The target was a DUF427 domain-containing protein from Aureimonas, possibly a single domain of it: MTMSQSEQSVRVERAVGSVVVKHHDAVIAASKAALVVHGEREAPIYYLPRQDVYFEQMTAAELPGRGAPDDRSWFSVTASGGGLDHAAWVLRRPEGELAAVEGYVGFDPDKLSVMAD

The starting binder was a 124-residue nanobody: QVQLQESGGGLVQAGDSLRLSCAASGRTSIIIVMGWFRQAPGKEREFVAGIIVGGGSTHYADFVKGRFTISRDNVKNTVYLQMNSLKPEDTAVYYCAADPVDWLSDRPSGYNYWGQGTQVTVSS

Predicted complex (target, then binder):
Amino acid sequence: MTMSQSEQSVRVERAVGSVVVKHHDAVIAASKAALVVHGEREAPIYYLPRQDVYFEQMTAAELPGRGAPDDRSWFSVTASGGGLDHAAWVLRRPEGELAAVEGYVGFDPDKLSVMAD
Amino acid sequence: QVQLQESGGGLVQAGDSLRLSCAASGRTSIIIVMGWFRQAPGKEREFVAGIIVGGGSTHYADFVKGRFTISRDNVKNTVYLQMNSLKPEDTAVYYCAADPVDWLSDRPSGYNYWGQGTQVTVSS
Repeated sequence: MTMSQSEQSVRVERAVGSVVVKHHDAVIAASKAALVVHGEREAPIYYLPRQDVYFEQMTAAELPGRGAPDDRSWFSVTASGGGLDHAAWVLRRPEGELAAVEGYVGFDPDKLSVMAD
Repeated sequence: QVQLQESGGGLVQAGDSLRLSCAASGRTSIIIVMGWFRQAPGKEREFVAGIIVGGGSTHYADFVKGRFTISRDNVKNTVYLQMNSLKPEDTAVYYCAADPVDWLSDRPSGYNYWGQGTQVTVSS
């Protein structure tokens, strides 16, 4: 019996309290309506409503690499020391459990400081 | 902060044309896409047409069938919707939308900034 792992791998919950995404001193996003996704990566991934995101702190980025899947639109963070390539994204047509984060912006916790209280 | 203002709506007869305008102001440099949605009473807001600001690429809903044309004036930060051969089914509030994400979504959730809407009414 080896099939149940994939069925339990992705789970979306409402984050408790405020979530703030930063790069050094720059606030990239802050929300009391964030969602947290478990099972997409080893670490939880926070998704914030796009209206709570400071897009002026980011630059739209091309797809990473030739032949990369086009399942999301990428952003690089240019604020406060800059140069964080592909640190945020928007899923273009999320399906299944991830449909809940349609319209939200996801943030890479390995590249940005994501602080949930 | 981006503000969008629609204009050009009104009452017309079937077969007539109208041109809608959407002027963007504020932090317009972050805008990558702009588009038009419409909402008839009792229905969900539906995609009409969209344009990528930099490259001018466009996308239209299937029901448009060549009757509408979206265009942009880069100097004025204004997007237009030329609507020809109007039908009573086109009666709706038309909303301008804009977004900093580089993808022309056909869903309202794909757009961060919205205008107040302009009414288009097509009598039979």

Residues are numbered sequentially along each chain, not by an antibody scheme. The site on the target comprised helical Phe55 and Glu56, strand residues Ala60, Ser73, Phe75 and Val90, and loop residues Arg50, Gln51, Arg92, Arg93, Glu102 and Gly103.

All structures and outcomes here are a model's predictions, unverified by experiment. Each design was one edit away from the parent, meaning the best design up to then. The first parent was the starting nanobody, which could not be placed confidently on the target.

## Design 1: Y111I

The predicted interaction with the target suffered in the Y111I variant. The edit exchanged an aromatic ring in the binder's CDR3 for a smaller, branched side chain. Neither version had a reliable pose, so contacts could not explain the loss.

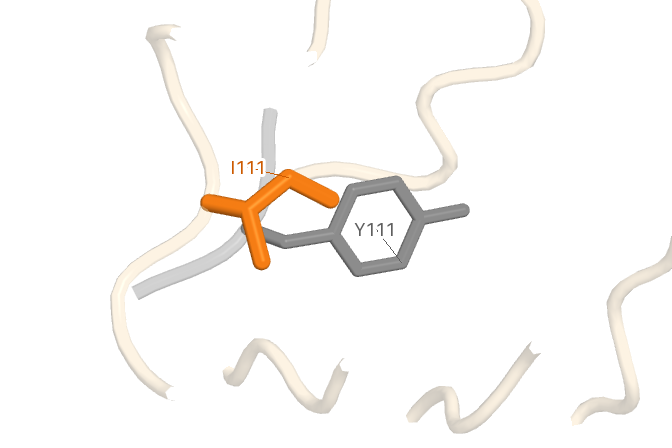
Y111I, with the old binder laid onto the new pose and no target residue near enough to draw; close-ups show old side chains gray, new ones orange and target residues blue. In every panel, a dashed line is a polar contact in that particular model; the text follows the consensus of the predictions, so the two can differ.

## Design 2: I30R

I30R was likely a setback. It put a long, positively charged side chain in place of a hydrophobic one in CDR1, and the binder's placement remained uncertain.

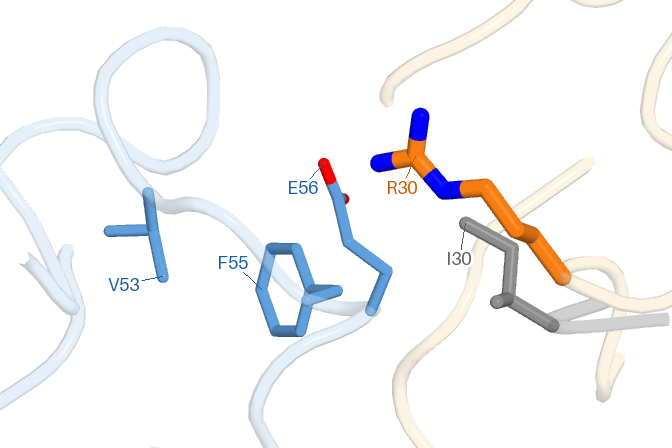
I30R, with target Val53, Phe55 and Glu56.

## Design 3: N112Y

N112Y impaired predicted binding. A small CDR3 amide became a bulky aromatic ring, again with no trustworthy contacts to compare before and after.

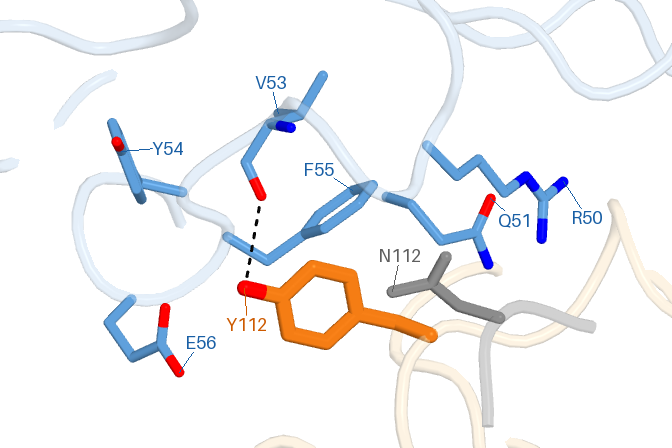
N112Y, with target residues including Arg50, Gln51 and Phe55.

## Design 4: P100F

With P100F in place, the target was predicted to be engaged less well than by the parent. Proline restricts the backbone, so replacing it may have loosened CDR3, although neither pose was dependable enough to tell.

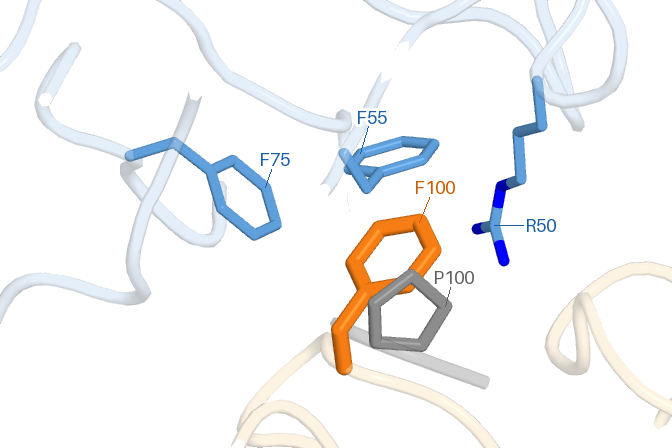
P100F, with target Arg50, Phe55 and Phe75.

## Design 5: D102W

The D102W substitution reduced predicted affinity. Trading a small acid in CDR3 for the largest aromatic side chain left the pose unresolved. The starting nanobody remained the parent.

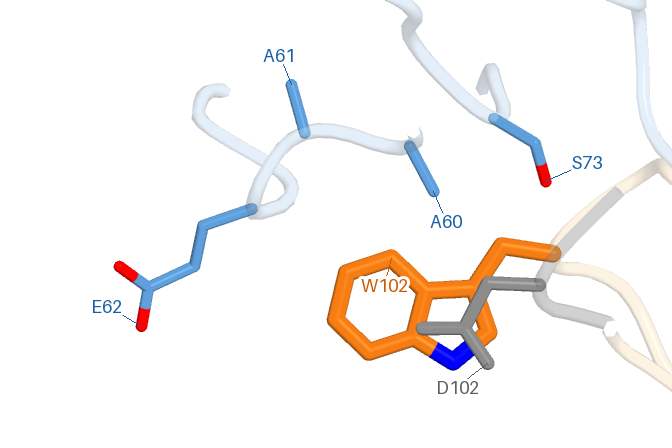
D102W, with target Ala60, Ala61, Glu62 and Ser73.

## Design 6: R27H

The modelled interaction benefited from R27H. The binder now had a credible pose, in which His27 of CDR1 packed against the target's Glu56. Arginine might seem the natural partner for glutamate, but the shorter, less flexible histidine may have fitted better beside this helix. R27H was carried forward.

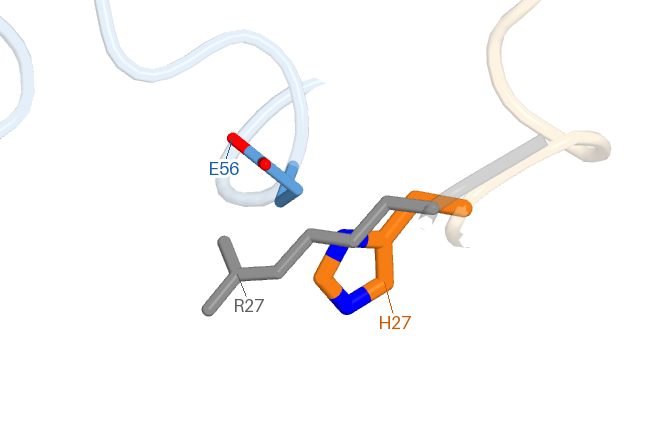
R27H, with target Glu56.

## Design 7: I32K

I32K was likely a step backward. In the parent, Ile32 of CDR1 rested against the target's Ala60, and with lysine there the pose became uncertain. Losing a hydrophobic contact may have been costly in this parent's arrangement.

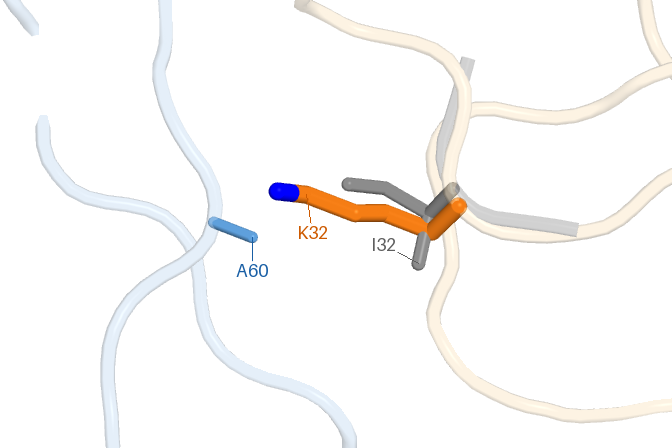
I32K, with target Ala60.

## Design 8: I52L

I52L left predicted binding about where it was. Neither isomer made a lasting contact with the target from this CDR2 position, consistent with a conservative change away from the interface. The parent kept Ile52.

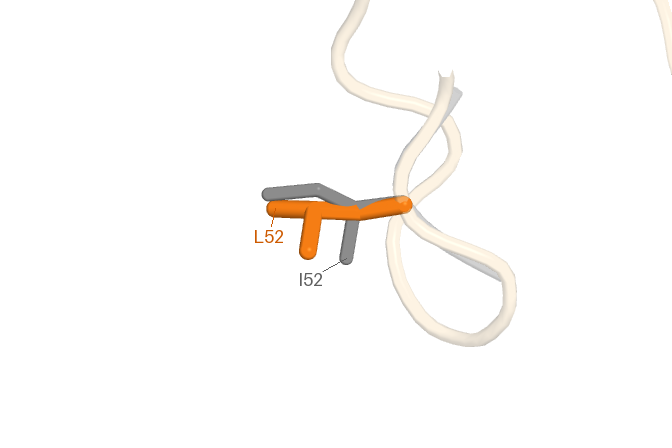
I52L, with no target residue near enough to draw.

## Design 9: R107Y

With R107Y in place, the modelled binder engaged the target less well than the parent did. Arg107 in CDR3 had packed against the target's Glu102 and formed a salt bridge with it. Tyrosine could not supply the positive charge, which may be why the variant had no reliable pose.

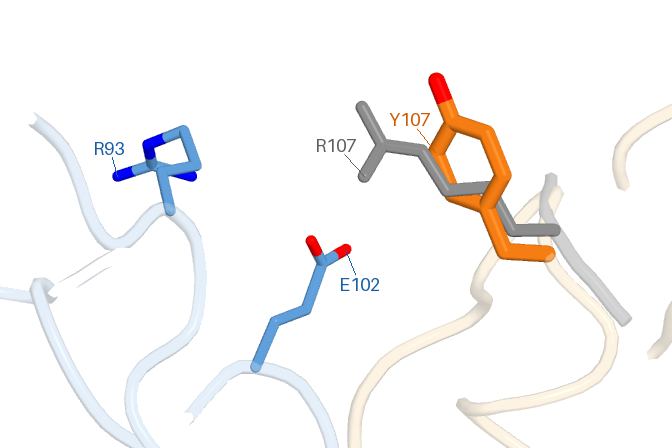
R107Y, with target Arg93 and Glu102.

## Design 10: V101Q

The V101Q substitution greatly enhanced predicted affinity. Val101 in CDR3 had packed on the target's Phe75 and Val90. Gln101 kept the Phe75 contact, gave up Val90, and both packed against and hydrogen-bonded to the target's Ser73. Glutamine probably suited this mixed strand surface because its carbon stem can lie against a ring while its amide reaches a hydroxyl.

Contacts shifted elsewhere too. The binder's Pro100, Ser109 and Asn112 gained packing on the target's Phe75, Glu102 and Phe55, respectively. Binder Ile30 lost its contact with target Glu56, and the backbone of binder Gly110 lost a hydrogen bond to target Arg50. The gain may therefore have reflected a resettling of CDR3 as well as the new bond. The parent now carried R27H and V101Q.

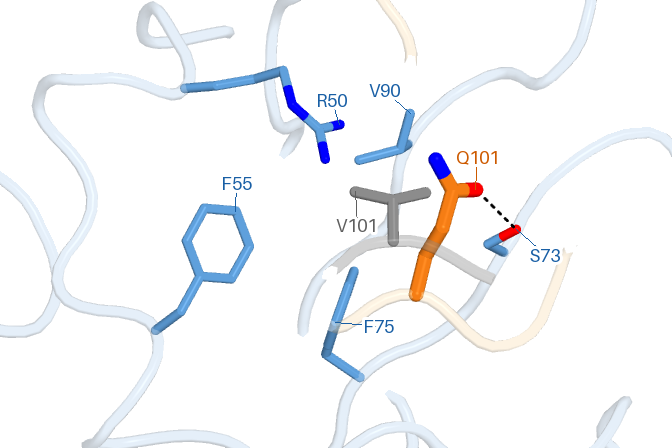
V101Q, with target residues including Ser73, Phe75 and Val90.

## Design 11: Y113Q

The computed interaction suffered badly with Y113Q. Tyr113 in CDR3 had only grazed the target's Phe55, yet the variant had no dependable pose. So light a contact hardly explained the loss; the ring may have helped support the loop itself.

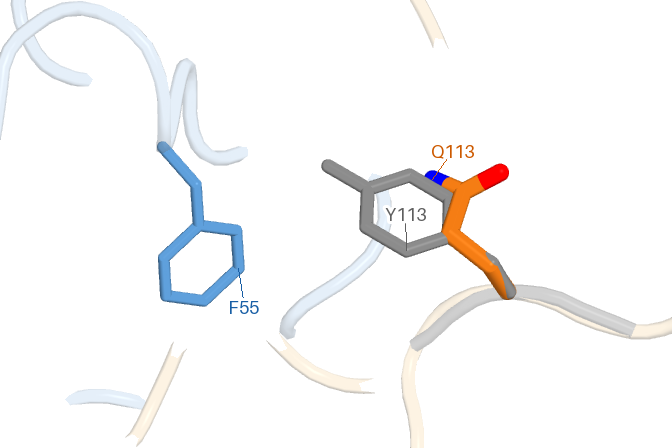
Y113Q laid onto the parent's pose, with target Phe55.

## Design 12: D102Q

D102Q was likely a major setback. The binder's Asp102 had only brushed the target's Ala60 and Arg92, but glutamine left the placement in doubt. Since tryptophan had also fared worse here, the short acid may have mattered for loop shape or for general attraction to Arg92.

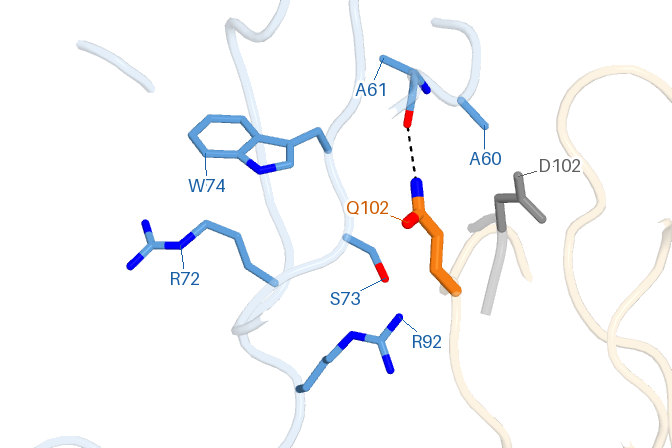
D102Q, with target residues including Ala60, Ser73 and Arg92.

## Design 13: N112W

N112W severely impaired predicted binding. The binder's Asn112 had packed against the target's Arg50 and Phe55, whereas the tryptophan variant could not be placed with confidence. Together with the earlier tyrosine result, this suggested little room for a large ring.

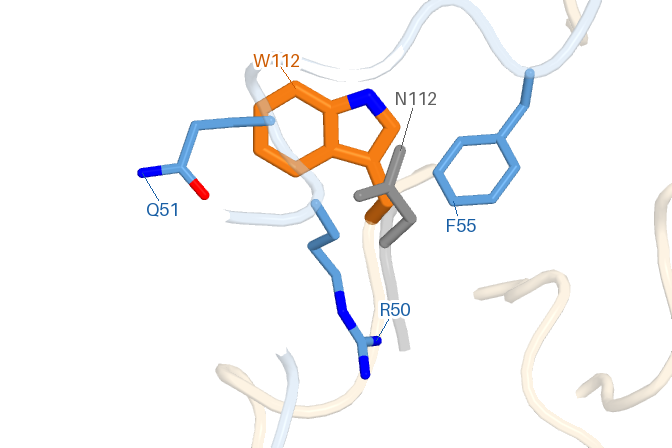
N112W, with target Arg50, Gln51 and Phe55.

## Design 14: D106N

With D106N in place, predicted engagement was far poorer than the parent's. Asp106 in CDR3 had made only marginal contact with the target's Arg93, yet the pose became unreliable. Asparagine keeps nearly the same shape but drops the charge, pointing to an electrostatic role, since charges attract even without close contact.

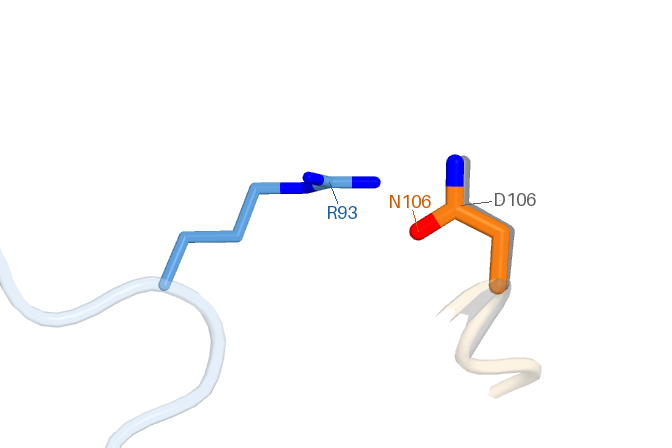
D106N laid onto the parent's pose, with target Arg93.

## Design 15: R107E

The R107E substitution sharply reduced predicted affinity, and no convincing pose remained. The binder's Arg107 had formed its salt bridge with target Glu102 while lying near the like-charged target Arg93. Glutamate might have complemented Arg93, but would have repelled Glu102. As with tyrosine, losing the salt bridge was a plausible cause.

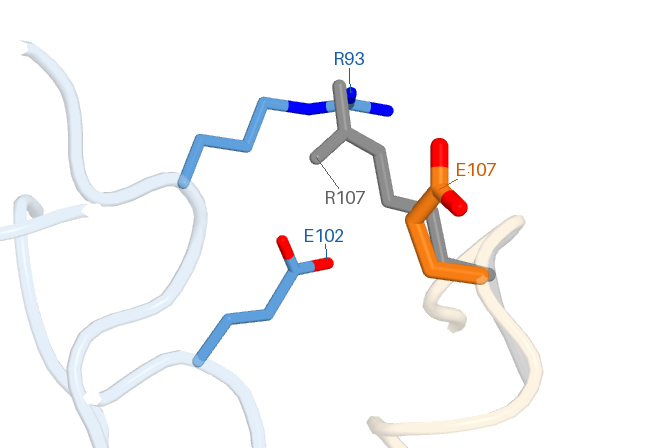
R107E laid onto the parent's pose, with target Arg93 and Glu102.

## Design 16: I32K

The predicted interaction benefited from I32K on this parent. The binder's Ile32 now only skimmed the target's Ala60, while Lys32 packed against it, perhaps through the reach of its longer carbon chain. The same edit had been unfavorable before V101Q, so its value apparently depended on how the rest of the binder sat. I32K was kept.

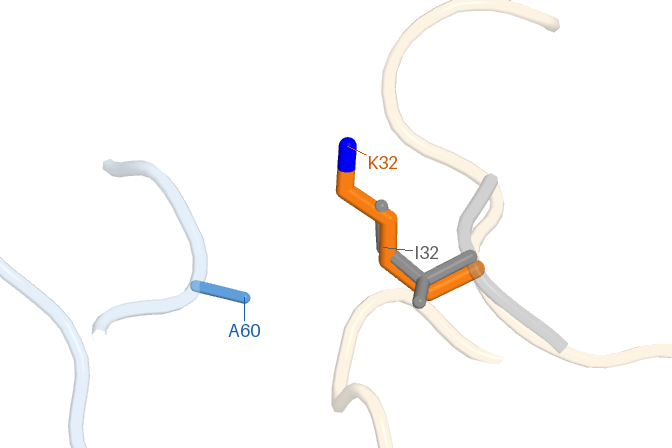
I32K, with target Ala60.

## The final design

The best design combined R27H, I32K and V101Q: QVQLQESGGGLVQAGDSLRLSCAASGHTSIIKVMGWFRQAPGKEREFVAGIIVGGGSTHYADFVKGRFTISRDNVKNTVYLQMNSLKPEDTAVYYCAADPQDWLSDRPSGYNYWGQGTQVTVSS

It was predicted to bind far better than the starting nanobody, although confidence in its interface was only moderate.

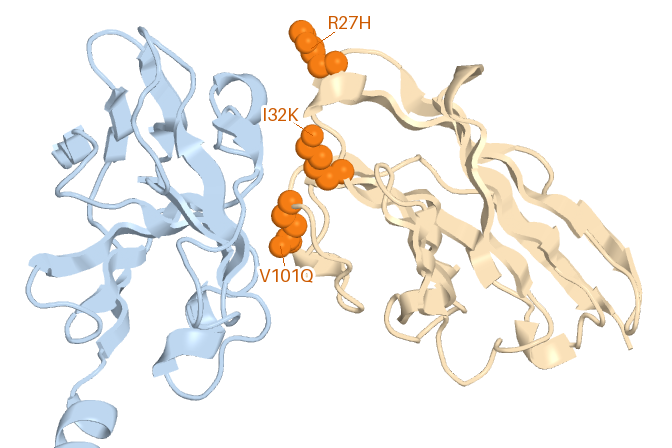
The final complex, with the target pale blue, the binder pale orange and the side chains changed by R27H, I32K and V101Q as orange spheres.

## What this target wants

The predictions favored an interface carried mainly by CDR3. In the final model, binder Gln101 hydrogen-bonded to target Ser73 and packed on Phe75, suggesting a need for a side chain with both a polar tip and a packing surface. Compact residues covered the target's aromatics: binder Pro100 lay on Phe55 and Phe75, and binder Asn112 on Phe55 and Arg50.

Around them, the model favored complementary charges. The binder's Asp99, Asp106 and Arg107 formed salt bridges with the target's Arg50, Arg93 and Glu102, respectively. Binder Ser109 also hydrogen-bonded to Glu102, and binder Trp103 packed on target Arg92, though Asp99, Trp103 and Ser109 were never varied.

Outside CDR3, the binder's His27 and Ile30 packed on target Glu56, which also hydrogen-bonded to the backbone of framework Gln1. Lysine at binder position 32 was favored against target Ala60, but only once Gln101 was present.

The predictions argued against large aromatics at binder positions 100, 102 and 112, against removing the charges at 102, 106 and 107, and against arginine at 30. They also favored keeping the binder's Tyr111 and Tyr113, even though direct contacts did little to explain their value.